# Antibody Fv variants against a RelE/ParE family toxin

The target is a bacterial type II toxin-antitoxin system RelE/ParE family toxin: MQVTIQLLSSAINDLLDARRFYEQQRNGLGAYFFDSIFADIDKLTLYAGCHPKYFGYYRMLAKKFPYAIYYKMNDTSVAVVWRILDMRRSPYKIKQLLP

The starting Fv, numbered sequentially along each chain: VH: EVQLVQSGAEVKKPGSSVKVSCKASGGSFSDYAISWVRQAPGQGLEWMGGIEPLLDGANYAQKFQGRVTITADESTSTAYMELSSLRSEDTAVYYCARDEYGGGEPDIWGQGTLVTVSS VL: NFMLTQPHSVSESPGKTVTISCTRSSGNIDLDAVYWYQQRPGSAPTTVIYRDDNRPSGVPDRFSGSIDSSSNSASLTISGLKTEDEADYYCQSLDQSLERAVFGGGTKLTVL

Here is the predicted structure of the unmutated complex.
Amino acid sequence: MQVTIQLLSSAINDLLDARRFYEQQRNGLGAYFFDSIFADIDKLTLYAGCHPKYFGYYRMLAKKFPYAIYYKMNDTSVAVVWRILDMRRSPYKIKQLLP
Amino acid sequence: EVQLVQSGAEVKKPGSSVKVSCKASGGSFSDYAISWVRQAPGQGLEWMGGIEPLLDGANYAQKFQGRVTITADESTSTAYMELSSLRSEDTAVYYCARDEYGGGEPDIWGQGTLVTVSS
Amino acid sequence: NFMLTQPHSVSESPGKTVTISCTRSSGNIDLDAVYWYQQRPGSAPTTVIYRDDNRPSGVPDRFSGSIDSSSNSASLTISGLKTEDEADYYCQSLDQSLERAVFGGGTKLTVL
């Protein structure tokens, strides 16, 4: 059975902030960031629950950008994405962003 | 510019252990993982394990599980790899490398440390 | 667990183009980022491609990386070959579920 994916508003805001940051670097880079991260999120339909845990969350690494997708399993059928954070941040700072 | 400087070459007897150090200079240490990769003479690169210092989490290749211990001292910006129960097959150049994400994706490499195991 | 398979050696003339393959034995090559390292004799490896197709600062644009989903492989392409490109080349990927790096066996590039 495929896993259903839900994004919390915190994860959506993380994506919007990152898209804005990358678009400021180069025209179209924000859109490329979005497309890449959503392709990574889609992997959760098959691989949710298979990733190592950090700070009580599963952590899936993005392929094209130095970002991590932090999620929890809501039973065995729903992956709830809580944050999508820049891995270049201090791990201490990341911990503070994961209640 | 960040550099990784490793301890000097060592000659060891079979059955002993070796501890190689890897000091980061010119930049931040704690924001990145450190990987250890070795290369026997004439052979390819072999990942041994790594550590994310702020997460206090080390991960090891199955081949070295039980013989290798990887640690980090954030106050001195130094990582360590200790390999025990040395055999002649452990003769190799040992590299540390800074990982962008952790888990074996090196981007900056140390100069290498030759460890020779001979009787 | 998967392996990355590279040809043992490749050769080509200066000015020409060479492609070095890296085939993943199980699972999808698209799942995990692929890195390429250059190692000259007696030297530490250096990164020439990261996250499939990006070049670090200082790496000439004649180095490029690509992914071929249909053959489950990654490729390093070096155009305009120079004698200084003669080196060993390694691909590497990550098994995220086990947090283990996987290196290919390496390819010796000879520039004739």

All structures and outcomes here are predicted by a model rather than measured, so real binding may differ.

## Trial 1: light D52L

Light D52, in CDR-L2, forms salt bridges with target K63 and K64. Changing it to leucine is predicted to impair binding severely, so the starting design remains the current lead. The variant has no reliable pose, but the likely problem is that a hydrocarbon side chain cannot pair with the lysines' positive charges.

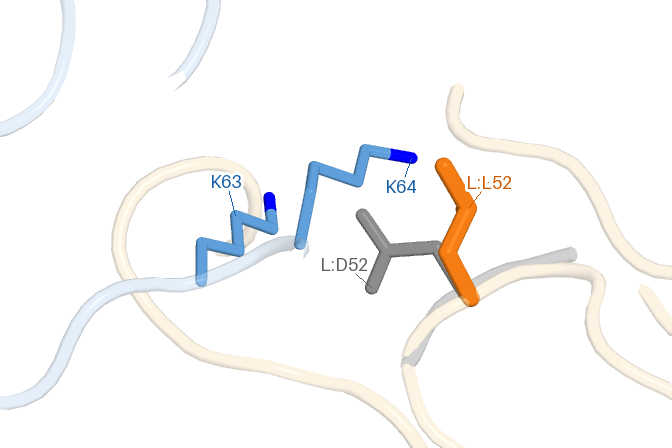
Light D52L overlaid on the earlier pose near target K63 and K64, with the old side chain gray, the new one orange and target residues blue. Each close-up shows one of several predicted models, with close polar atoms joined by dashes; the text counts only contacts that most of the models share.

## Trial 2: heavy Y101F + light L31Q

Heavy Y101 (CDR-H3) rests against target L61, P66 and M87. Light L31 (CDR-L1) contacts target K43 and Y47, and its backbone hydrogen-bonds to K43. Together, the mutations are predicted to impair binding greatly, and both are dropped. The model cannot place this variant confidently. Either the missing hydroxyl or the polar replacement for leucine could be responsible.

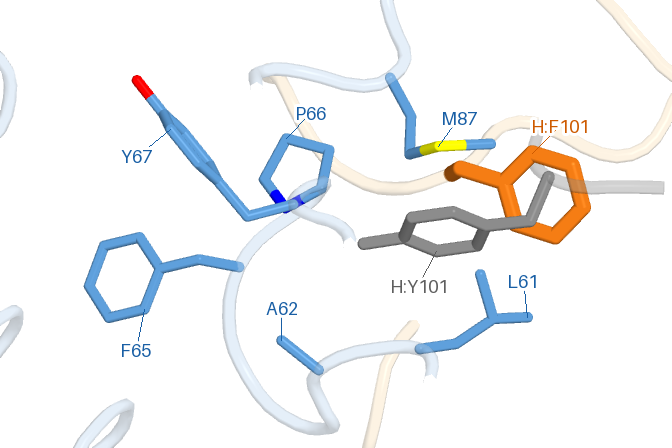
Heavy Y101F superimposed on the earlier pose, among target residues including L61, P66 and M87.

## Trial 3: heavy D31S + light I29R

Heavy D31 (CDR-H1) only grazes target S90 and P91, while light I29 (CDR-L1) hydrogen-bonds through its backbone to target K63. The prediction is sharply impaired binding, and neither mutation is kept. No dependable pose emerges. Arginine might distort the loop that presents that backbone, though its effect cannot be separated from the serine's.

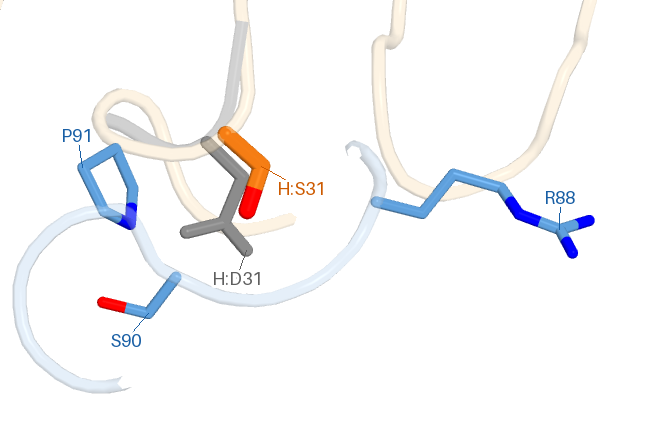
Heavy D31S laid onto the earlier pose beside target R88, S90 and P91.

## Trial 4: light D32Q

Light D32, in CDR-L1, makes only marginal contact with target K63. Glutamine here is predicted to impair binding severely and is discarded. The resulting pose is uncertain, and the old contact hardly explains so large a loss. Aspartate may supply longer-range attraction to the target's lysines or help shape its own loop.

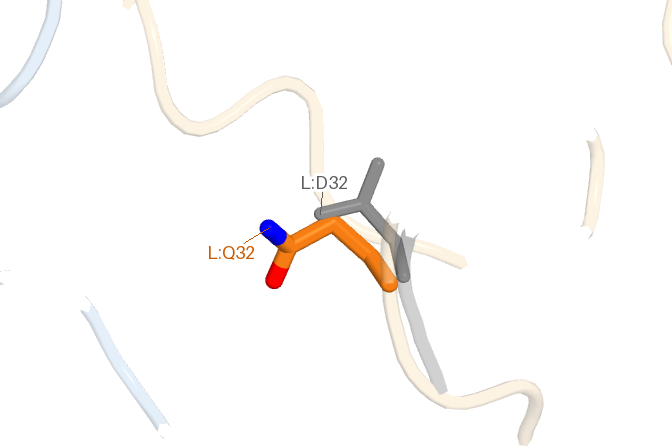
Light D32Q, with no target residue close enough to be drawn.

## Trial 5: heavy D31N + heavy L54V

Heavy D31 sits at the edge of target S90 and P91, and heavy L54 (CDR-H2) leans on P91. This pair is predicted to improve binding, making the variant the current lead. Heavy N31 hydrogen-bonds to the backbone of target R88, and heavy V54 touches target Y92 as well as P91. Asparagine can donate a hydrogen bond where charged aspartate cannot, and the shorter valine may fit more snugly. Either or both could account for the gain.

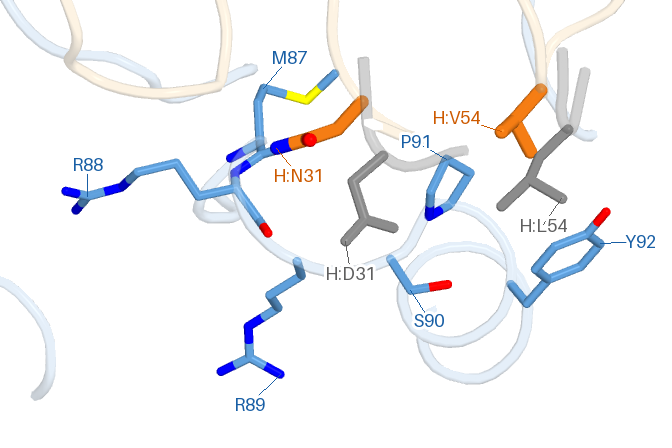
Heavy D31N + heavy L54V beside the target stretch from M87 to Y92.

## Trial 6: heavy E52P + heavy G102K

Heavy E52 (CDR-H2) forms a salt bridge with target R59, and heavy G102 (CDR-H3) brushes target P66 and R88. Binding is predicted to be greatly impaired, so the current lead stands. With no trustworthy pose, the explanation is tentative: proline removes a charge pair and restricts the backbone, while lysine brings positive charge near the target's arginines.

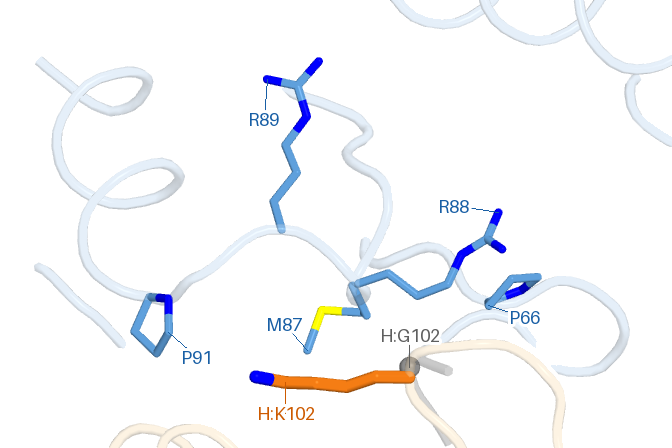
Heavy G102K with nearby target residues, including P66, R88 and R89.

## Trial 7: light S97M

Light S97, in CDR-L3, scarcely reaches target C50 and P52. Methionine is predicted to improve binding and joins the current lead. It lies against target Y47 and C50, and neighboring light Q96 gains contact with target H51, although light D30 loses its backbone hydrogen bond to target K63. The long, flexible side chain probably covers a nonpolar patch that serine leaves exposed.

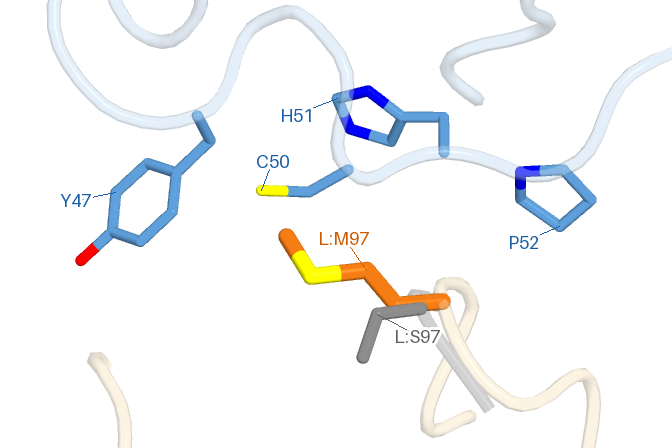
Light S97M beside target Y47, C50, H51 and P52.

## Trial 8: heavy Y101L

In the current lead, heavy Y101 rests on target M87. Leucine leaves predicted binding about the same and is not adopted. It makes only glancing contact with target R59, L61 and M87, which suggests that the aromatic ring contributes little in this background.

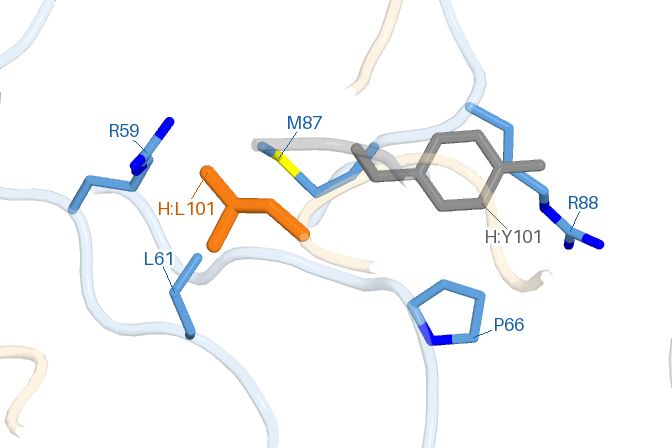
Heavy Y101L among target R59, L61, P66, M87 and R88.

## Trial 9: heavy N31Q

Heavy N31 hydrogen-bonds to the backbone of target R88. Lengthening it to glutamine has no appreciable effect on predicted binding, so asparagine stays. Glutamine makes the same bond, suggesting that either amide can reach this partner.

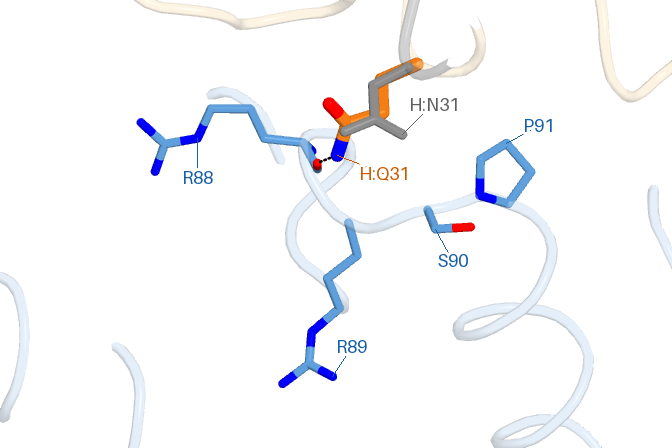
Heavy N31Q next to target R88, R89, S90 and P91.

## Trial 10: heavy Y101H

Histidine now replaces heavy Y101, the tyrosine against target M87. Predicted binding is essentially unchanged, and tyrosine is retained. The smaller ring contacts target P66, M87 and R88. Since this broader contact brings no benefit, the position appears fairly permissive.

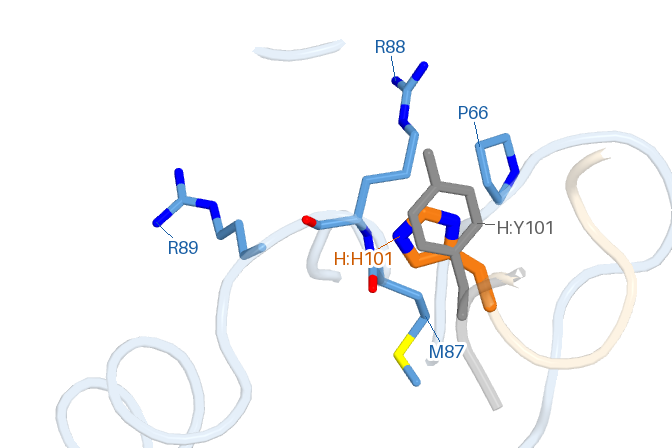
Heavy Y101H with target P66, M87, R88 and R89.

## Trial 11: heavy V54I

Heavy V54 contacts target P91 in the current lead's model. Isoleucine is predicted neither to improve nor to impair binding, and valine remains. The new side chain reaches target Y92 too, but valine does so in trial 5, so the extra carbon probably adds little.

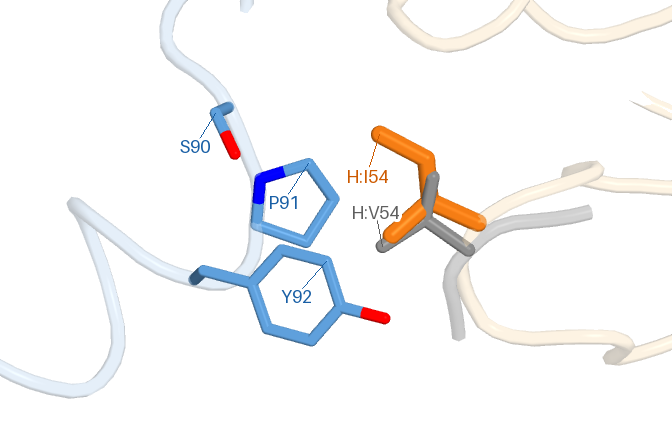
Heavy V54I near target S90, P91 and Y92.

## Trial 12: light L31E

Light L31 nestles against target K43 and Y47. Glutamate is predicted to impair binding severely and is rejected. It keeps contact with Y47 but loses K43, forming no salt bridge despite the opposite charge. Leucine likely suits the lysine's hydrocarbon stem and the tyrosine ring, where a carboxylate would be costly to shield from water. The loss in trial 2, which includes glutamine here, fits that reading.

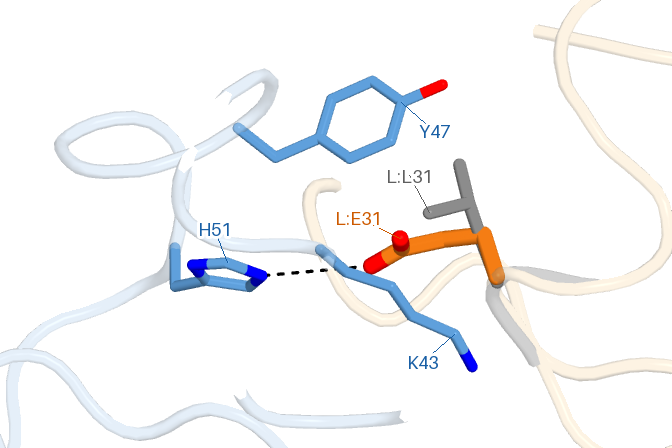
Light L31E beside target K43, Y47 and H51.

## Trial 13: heavy D107V + light M97S

Heavy D107 (CDR-H3) has no consistent target contact, whereas light M97 covers target Y47 and C50. The combination is predicted to impair binding greatly and is set aside. Serine only skims target C50 and P52, light Q96 loses target H51, and the backbone bond from light D30 shifts from target K43 to K63. Undoing trial 7 probably explains some of the loss, but valine may also disturb the base of CDR-H3.

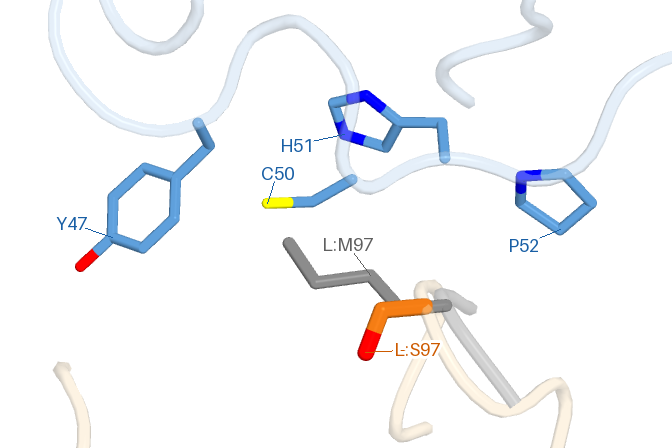
Light M97S with target Y47, C50, H51 and P52.

## Trial 14: heavy V54I + light M97S

These mutations alter heavy V54, on target P91, and light M97, on target Y47 and C50. Strongly impaired binding is predicted, so the current lead is unchanged. The pose is too uncertain to interpret. Because heavy V54I alone is neutral, losing methionine is the likelier cause, though the mutations may interact.

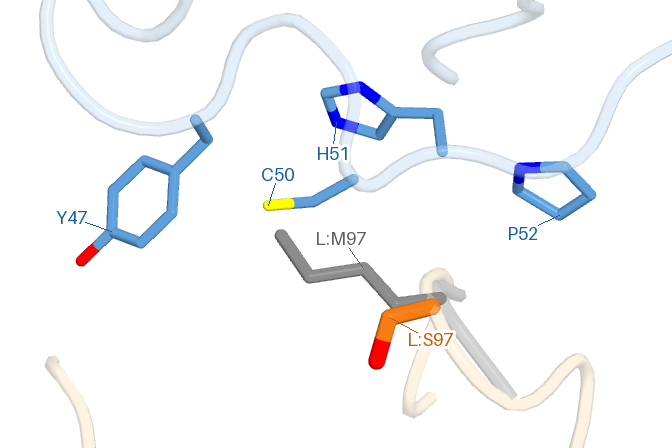
Light M97S near target Y47 and the C50 to P52 segment.

## Trial 15: heavy V54W

Heavy V54, against target P91, becomes the much larger tryptophan. Predicted binding holds about level, and the mutation is not carried forward. Tryptophan still rests on P91. With valine, isoleucine and tryptophan performing alike, this site seems to have room for bulk without rewarding it.

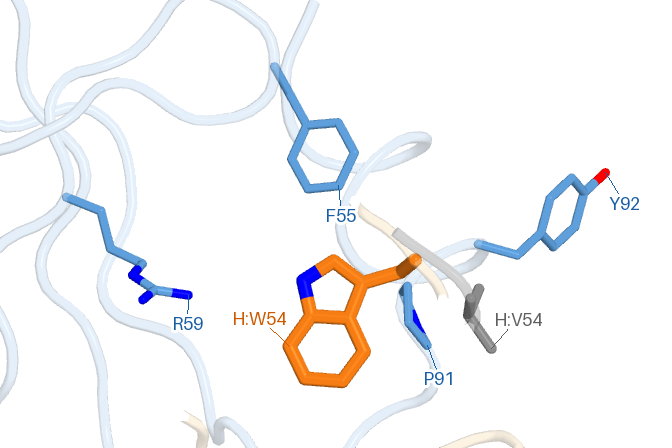
Heavy V54W among target F55, R59, P91 and Y92.

## Trial 16: light N28P

Light N28, in CDR-L1, makes no persistent contact with the target. Proline is predicted to improve binding and becomes part of the current lead. It only brushes target Y47, which does little to explain the gain. Its ring restricts backbone motion and may steady the loop that presents light D30 and L31.

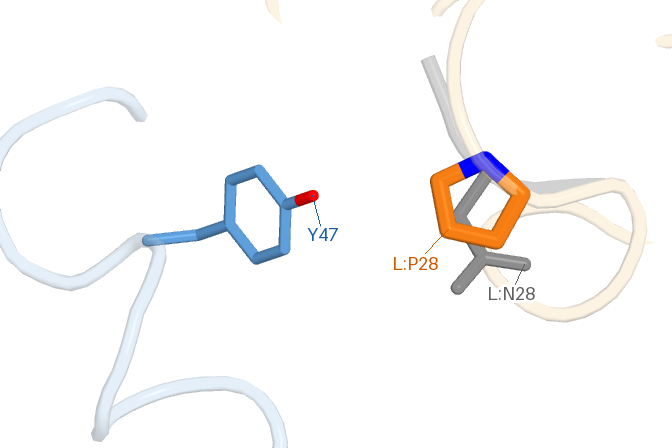
Light N28P near target Y47.

## Trial 17: heavy G102V

Heavy G102 has no stable target contact in the current lead. Valine makes little difference to predicted binding, so glycine stays. The new side chain grazes target M87. Elsewhere, light D32 gains a backbone hydrogen bond to target K63, while light D52 loses its packing against that lysine. These shifts may offset each other.

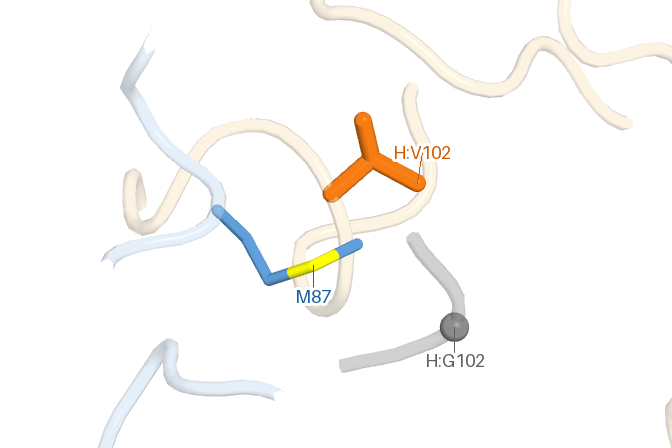
Heavy G102V beside target M87, with the old binder laid onto the new pose.

## Trial 18: light N54Q + light Q96Y

Light N54 (CDR-L2) just reaches target K64. Light Q96 (CDR-L3) contacts target H51 and L61 and hydrogen-bonds to the L61 backbone. The pair is predicted to impair binding severely and is dropped.

Light Q54 remains peripheral, while light Y96 keeps its contact with target L61 but loses H51 and the hydrogen bond. Light D30 switches its backbone bond from target K43 to K63, light D52 trades packing against target K63 for a salt bridge with K64, and heavy E74 gains a hydrogen bond to target Y92. Losing the light Q96 amide is the likelier cause, though neither mutation is tested alone.

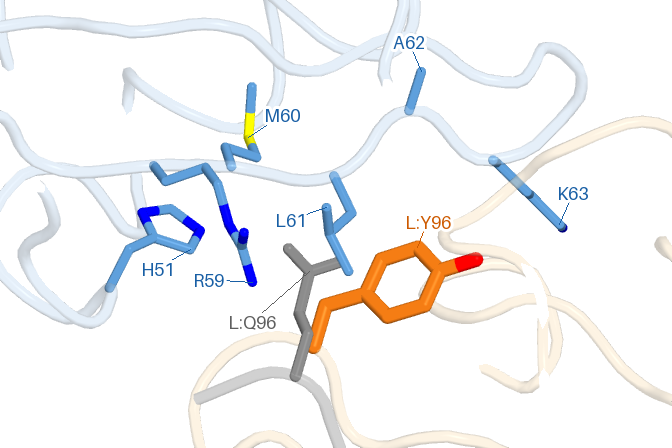
Light Q96Y with target H51 and the stretch from R59 to K63.

## The best design and what this target wants

The best design comes from trial 16 and carries heavy D31N + heavy L54V + light N28P + light S97M. Its interface is confidently modelled, and the mutations together are predicted to improve binding greatly over the start.

Its sequence: VH: EVQLVQSGAEVKKPGSSVKVSCKASGGSFSNYAISWVRQAPGQGLEWMGGIEPVLDGANYAQKFQGRVTITADESTSTAYMELSSLRSEDTAVYYCARDEYGGGEPDIWGQGTLVTVSS VL: NFMLTQPHSVSESPGKTVTISCTRSSGPIDLDAVYWYQQRPGSAPTTVIYRDDNRPSGVPDRFSGSIDSSSNSASLTISGLKTEDEADYYCQSLDQMLERAVFGGGTKLTVL

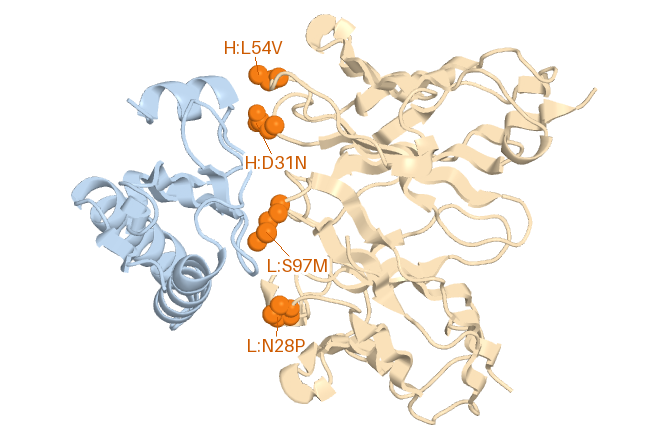
The whole final complex, with the target pale blue, the binder pale orange and side chains that differ from the start as orange spheres.

The predictions favor acidic side chains facing the target's basic residues: light D52 and D53 at target K63 and K64, and heavy E52 and light E99 at target R59. They also favor hydrogen bonds to the target's backbone, from amides at heavy 31 (to R88) and light 96 (to L61), and from light R51 (to A62, K63 and F65). Of these, light R51, D53 and E99 are never mutated, so their roles rest on modelled contacts alone.

Around target Y47, the preference is for nonpolar light L31 and M97, with proline at light 28. On the heavy chain, L55 meets target Y54 and F55, and valine at position 54 suffices for target P91 and Y92. Heavy 101 tolerates leucine or histidine, and heavy 102 valine, without predicted gain.

The clearest things to avoid are removing the acid at light 32 or 52 and introducing one at light 31. Shrinking light M97 to serine is also disfavored, while the cautions against replacing light I29, light Q96 or heavy E52, or adding lysine at heavy 102, come only from paired mutations.